Q: What surface does the nanobody cover on this bacterial toxin, a VapC family member from a type II toxin-antitoxin system?

Target: MSVCLDAFALLAWLQNEPGAELVEDALERAAREDIFHCFLSVINLGEVYYRLLRLRGSDEADGFWEEARKGILPVTLITPTPTRVRQAARLKANYPIAYADAFAVQLAQERQVPLLTGDPELKVLEQAKVLALAWLTPY

Starting nanobody: QLQLVESGGGLVQPGGSLRLSCEASGFVFRISVMGWYRQAPGKQRELVAYIGLNGGPEYADSVKGRFTISRDNAKNTVYLQMNSLRPEDTAIYYCAKVFGYIQTEGNAYWGKGTPVTVSS

Backbone model:
């Protein structure tokens, strides 16, 4: 079953934080199997980008951006169309989550796949049965 | 099963060269950060070089300009070309798969190592 990633998951992988192995396993599957996808909203890619700018400077942040855009990093990038933006905005209005997280949640709902995350702010969505969450670490 | 097999170590005179090789299996090589570490007798293991997904290499200051890391994704192999070797380069050299991309507080899997001795 394919998965959706958020910025939390990618940053955990990039920094080898707890749960990084689960993200790497998903990326390896996406690189190896044509029918398995790691979906990622371009909004959440931008979130990773600005955090990499802060952590590592522009050379590494730009390099990561290009790897994602060129398909070297095995993610399927999803553009935030007006329909997707409206759906994410409704999620933001209904739940106490960051707007960027609402795009990851919207994408996971649209693709009918679990969202791979470790962000504790999203627990309210699991409790409300908004989507399936795959946790990077035991909660 | 993740495996890293180093080769190419040996005894060499100061100023000499060696080329280390590491064959990898059990993981998707082309999306992995690969590196070389070394451990001299009585010292802590230290990073020598690593190479990212697009082949962008980074080096420890002590080896810049003398060592070159490279990768061949078709052969699942990473190399370390060591030129202008010095006695202080004497160590066991370990190939490593680095989990994640950024080398901050790395968690790595490394092989058995290949010994390098630089002496007259």
């Amino acid at each position: 079953m394919s998965v959706c990633l958020d910025a939390f998951a990618l940053l955990a992988w990039l920094q080898n934080e707890p749960g990084a192995e689960l993200v790497e396993d998903a990326l390896e599957r996406a690189a190896r199997e044509d029918i398995f996808h790691c979906f990622l909203s371009v909004i959440n890619l931008g979130e990773v980008y600005y955090r990499l700018l802060r952590l590592r400077g522009s050379d590494e942040a730009d390099g990561f951006w290009e790897e994602a855009r060129k398909g070297i990093l095995p993610v399927t990038l999803i553009t935030p169309t007006p329909t997707r933006v409206r759906q994410a905005a409704r999620l933001k209005a209904n739940y106490p989550i960051a707007y960027a997280d609402a795009f990851a949640v919207q994408l996971a709902q649209e693709r009918q796949v679990p969202l791979l995350t470790g962000d504790p702010e999203l627990k309210v969505l699991e409790q409300a049965k908004v989507l399936a969450l795959a946790w990077l670490t035991p909660y | 099963q993740l495996q890293l097999v180093e080769s190419g170590g040996g005894l060499v005179q100061p100023g000499g060269s060696l080329r280390l090789s590491c064959e990898a299996s059990g993981f998707v090589f082309r999306i992995s950060v690969m590196g070389w570490y070394r451990q001299a007798p009585g010292k802590q293991r230290e990073l020598v070089a690593y190479i990212g997904l697009n082949g962008g290499p980074e080096y420890a200051d002590s080896v810049k300009g003398r060592f070159t890391i490279s990768r061949d994704n078709a052969k699942n192999t990473v190399y370390l070309q060591m030129n202008s070797l010095r006695p202080e380069d004497t160590a066991i050299y370990y190939c490593a798969k680095v989990f994640g991309y950024i080398q901050t507080e790395g968690n790595a899997y490394w092989g058995k190592g290949t010994p390098v001795t630089v002496s007259s």

A: It covers a mostly helical surface that mixes hydrophobic and charged side chains. All structures and effects here are computed, with a predicted interface score standing in for measurement. Numbering runs sequentially along each chain, and mutations are always in the binder.

Q: The first candidate changes N to G at position 54. What happens?

A: N54, in CDR2, rests against target E67. The candidate scores below the start. It has no reliable pose, so contacts cannot explain why.

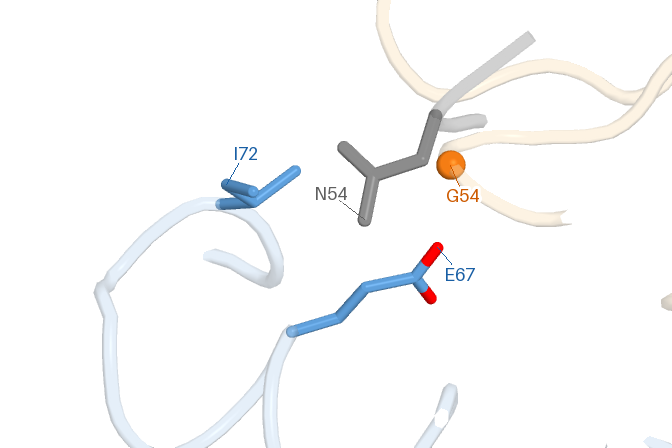
N to G at position 54, overlaid on the earlier pose near target E67 and I72, with the old side chain gray, the new orange and target residues blue. Here and below, any dashes link polar atoms that lie close in one sampled model; the text follows the consensus of the predictions, so the two can differ.

Q: What about N to R at position 54, with T to D at position 104?

A: N54 lies against target E67, while T104 in CDR3 grazes target Q15. Predicted affinity decreases. The placement is again uncertain, and neither mutation can be singled out.

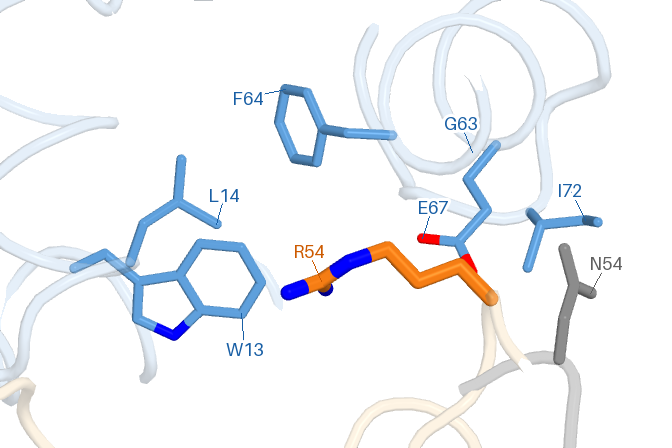
N to R at position 54, overlaid on the earlier pose near target W13, F64 and E67.

Q: And E to K at position 58?

A: E58, in CDR2, sits near target E60, another negative charge. The modelled interface improves greatly, making this the best design so far. K58 only brushes E60, so relief of repulsion is the likely reason. Binder Y50 also gains a hydrogen bond to E60, and binder R30 one to the backbone of target A31.

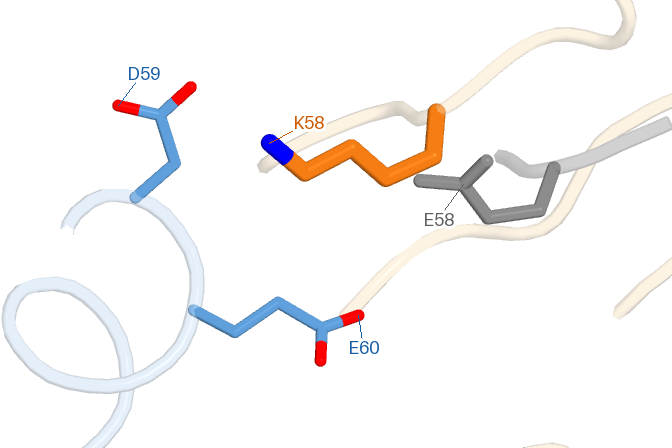
E to K at position 58, beside target D59 and E60.

Q: Keeping K58, what about I to V at position 31 and I to F at position 102?

A: I31 in CDR1 touches target L27, E28 and P74; I102 in CDR3 touches target L14, L52 and R56. This candidate is predicted to bind more weakly. V31 no longer reaches L27, and although F102 adds target E60, binder L53 loses target I72 and L73. Either size change may disturb the hydrophobic fit.

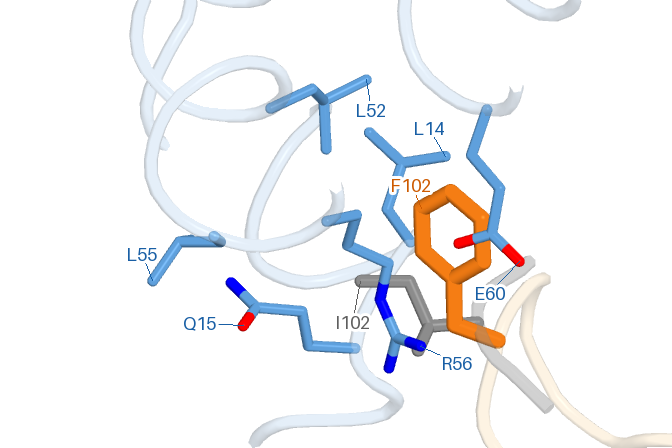
I to F at position 102, among target L14, L52, R56 and E60.

Q: How do Y to N at position 50 and F to K at position 99 fare?

A: Y50 in CDR2 hydrogen-bonds to target R56 and E60, and F99 in CDR3 skims target N16. The pair is predicted to be advantageous and is carried forward. N50 makes no lasting contact, while K99 settles against N16. Lysine may suit that polar spot better, though its contribution is not isolated.

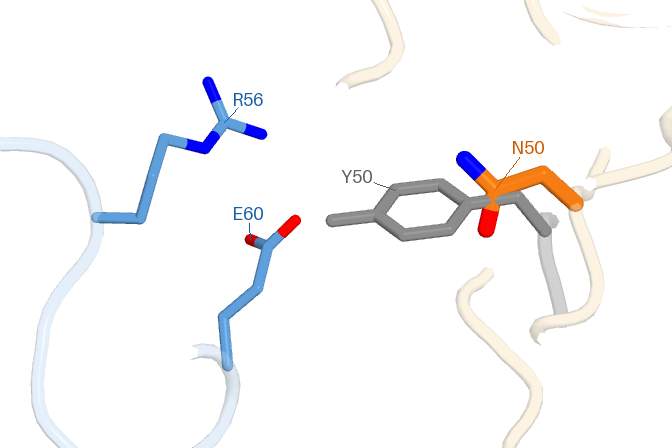
Y to N at position 50, near target R56 and E60.

Q: What follows from K to Y at position 97 with Y to F at position 101?

A: In CDR3, K97 forms a salt bridge with target E24. Y101 nestles against target W13, L14 and F64 and hydrogen-bonds to target E67. The candidate scores far below the best design so far. No dependable pose emerges, but removing the charge, the hydroxyl or both could be responsible.

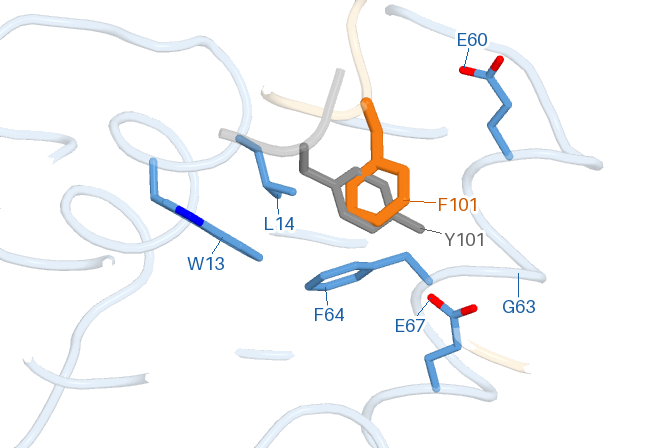
Y to F at position 101, with target W13, L14, F64 and E67.

Q: Suppose Y to F at position 101 comes with S to H at position 32 instead?

A: Y101 has those same partners, and S32 in CDR1 has no consistent one. Predicted affinity decreases sharply. H32 reaches target E24 and E28, while F101 keeps its packing but loses the hydrogen bond to target E67. That suggests the hydroxyl matters, although neither candidate removes it alone.

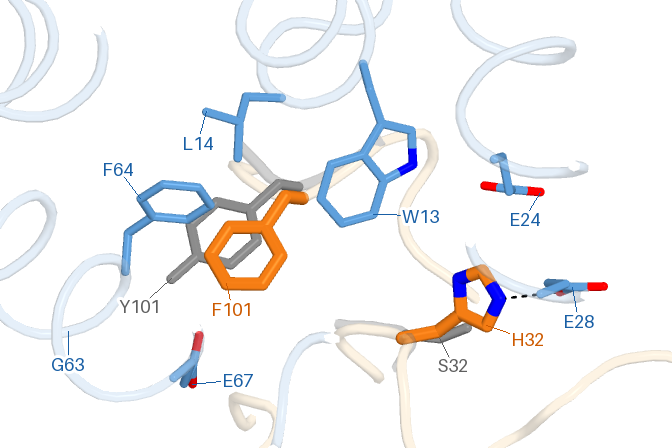
Y to F at position 101 and S to H at position 32, with target W13, E24, E28 and E67.

Q: What does N to G at position 54 do in the best design so far?

A: N54 still leans on target E67. Here the mutation is predicted to be tolerated, scoring about the same, and is not kept. The G54 backbone hydrogen-bonds to E67, perhaps offsetting the lost side chain. Its effect apparently depends on the rest of the binder.

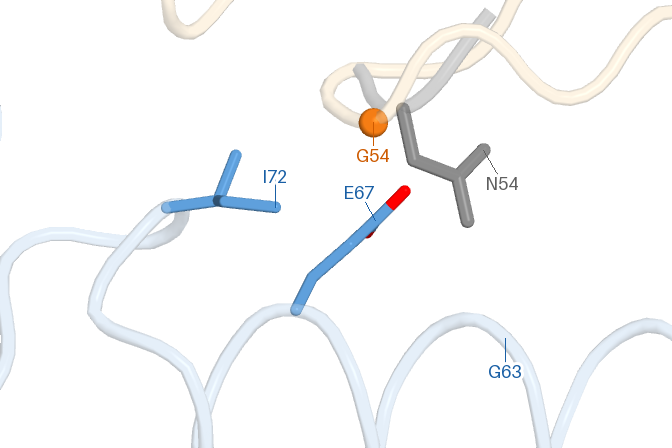
N to G at position 54, near target G63, E67 and I72.

Q: And G to T at position 52 together with N to G at position 54?

A: G52 in CDR2 has no stable contact, and N54 touches target E67. The modelled interface improves, and both mutations are kept. T52 and the G54 backbone each hydrogen-bond to E67. Since G54 alone changes little, threonine probably supplies the gain, at least alongside that glycine.

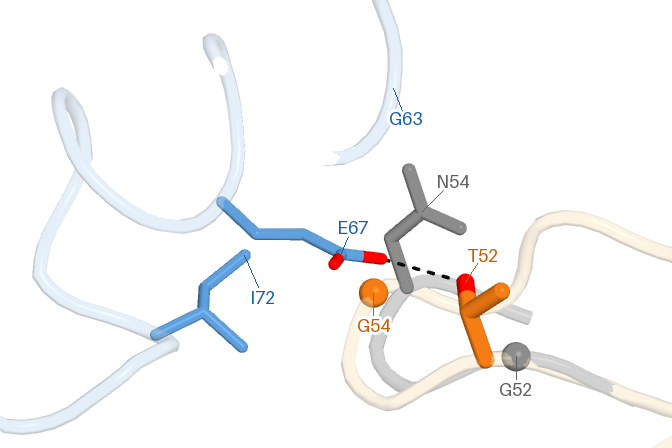
G to T at position 52 and N to G at position 54, near target G63, E67 and I72.

Q: What about L to R at position 53 and K to D at position 99?

A: L53 in CDR2 lies against target I72 and L73, and K99 against target N16. The pair is predicted to be severely damaging. R53 forms a salt bridge with target E67, while binder Y101 loses target W13, F64 and its bond to E67. Arginine may displace the tyrosine, and D99 may be repelled by nearby target E24.

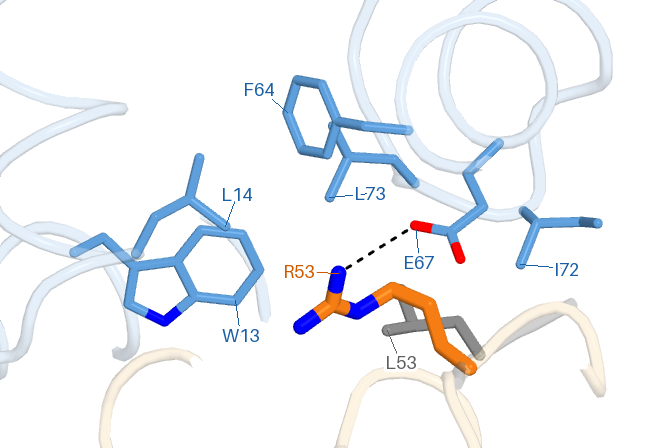
L to R at position 53, among target W13, E67, I72 and L73.

Q: How about G to Y at position 100 with Y to V at position 101?

A: G100 in CDR3 lightly touches target W13, L14 and E24, while Y101 engages target W13, L14, F64 and E67. The modelled interface deteriorates greatly. Y100 picks up W13 and L14, but V101 touches only target N16. The loop appears to shift, with neither residue reaching F64 or E67.

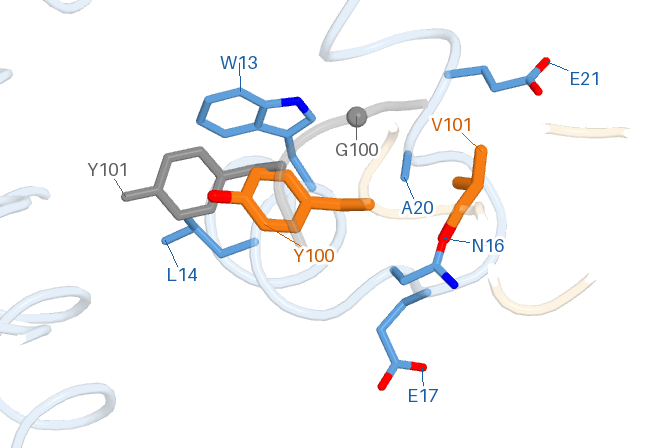
G to Y at position 100 and Y to V at position 101 near target W13, L14 and N16, with the old binder overlaid on the new pose.

Q: What comes of R to E at position 30 and K to F at position 99?

A: R30 in CDR1 touches target A31 and bonds to its backbone; K99 contacts target N16. This candidate scores below the best design so far. E30 gains a salt bridge with target R32, but F99 hardly reaches N16. That fits a preference for lysine at 99 without proving it.

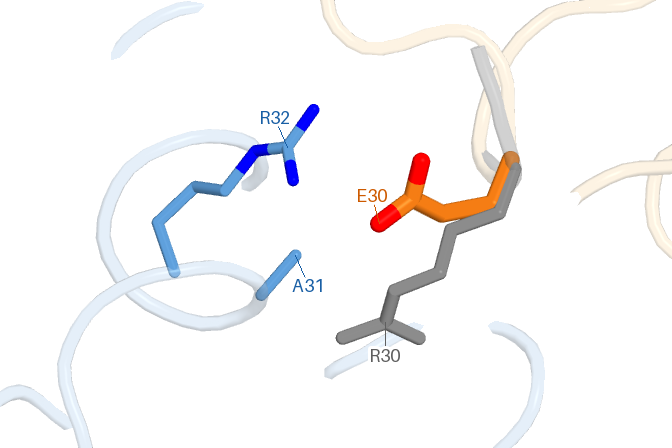
R to E at position 30, beside target A31 and R32.

Q: And I to V at position 31 with G to M at position 100?

A: I31 meets target L27, E28 and P74, and G100 grazes target W13, L14 and E24. The candidate is predicted to bind much more weakly. V31 again loses L27, and M100 lies against target Q15 and N16. Position 100 may have little room for bulk, though valine could share the blame.

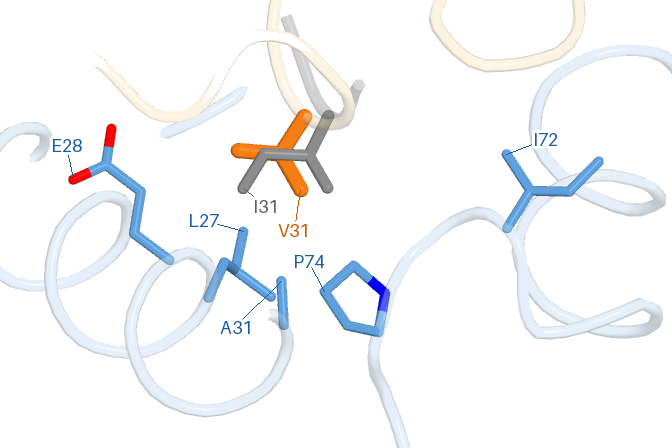
I to V at position 31, near target L27, E28 and P74.

Q: What about T to N at position 52 and Y to N at position 109?

A: T52 hydrogen-bonds to target E67, while Y109 in CDR3 has no regular partner. Predicted affinity is about unchanged, and the pair is not adopted. N52 also bonds to E67, probably filling the same role, and N109 stays unengaged.

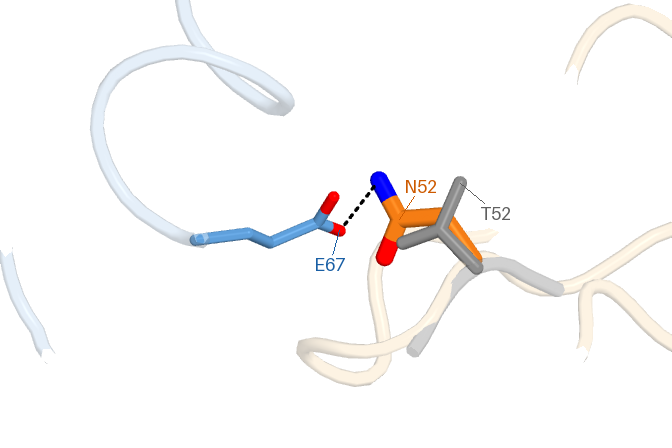
T to N at position 52, beside target E67.

Q: And R to S at position 30?

A: R30 contacts target A31, including its backbone. The mutation is predicted to be tolerated, with no clear gain, so arginine stays. S30 makes no persistent contact, suggesting that the A31 interaction is dispensable.

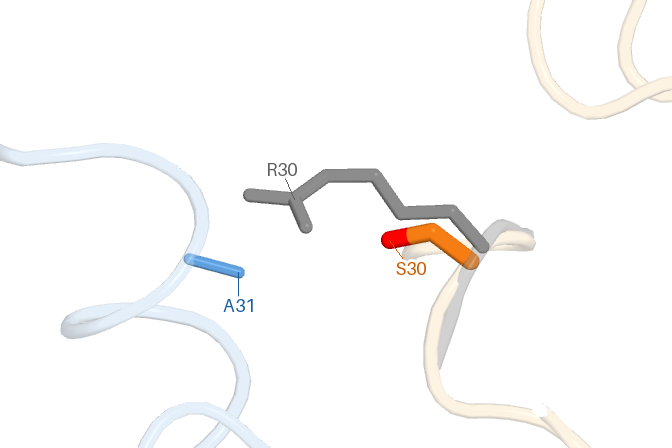
R to S at position 30, beside target A31.

Q: Which candidate ranks highest overall?

A: The one combining Y to N at position 50, G to T at position 52, N to G at position 54, E to K at position 58 and F to K at position 99. It scores far above the start, with a confidently predicted interface.

Its sequence: QLQLVESGGGLVQPGGSLRLSCEASGFVFRISVMGWYRQAPGKQRELVANITLGGGPKYADSVKGRFTISRDNAKNTVYLQMNSLRPEDTAIYYCAKVKGYIQTEGNAYWGKGTPVTVSS

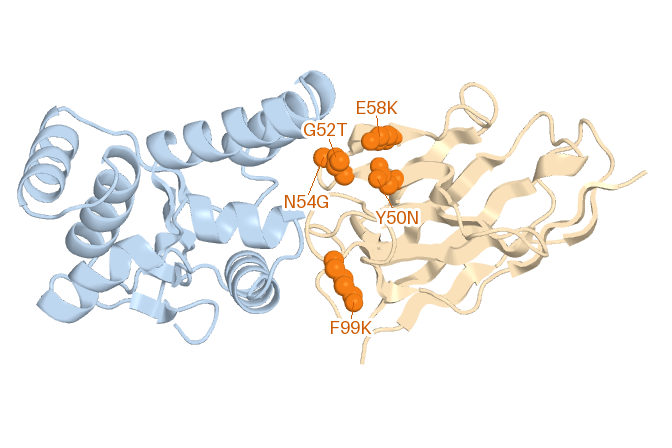
The final complex, with the target pale blue, the binder pale orange and side chains that differ from the start as orange spheres.

Q: So what does this target want from a binder?

A: The predictions favor tyrosine at 101, with its ring against target W13, L14 and F64 and its hydroxyl toward target E67. Binder Y101 and I102 also make backbone bonds to target L14, while binder I31, L53 and I102 supply aliphatic packing. Much of this evidence comes from paired mutations, so individual roles remain inferences.

Around that core, they favor partners for the target's acids: lysine at 58 for E60, lysine at 97 for E24, and threonine or asparagine at 52, with glycine at 54, for E67. Lysine at 99 appears to suit target N16, and binder positions 30 and 109 look more forgiving. They disfavor acidic residues at 58 and probably 99, along with candidates that add bulk at 100, shorten I31 or disturb Y101.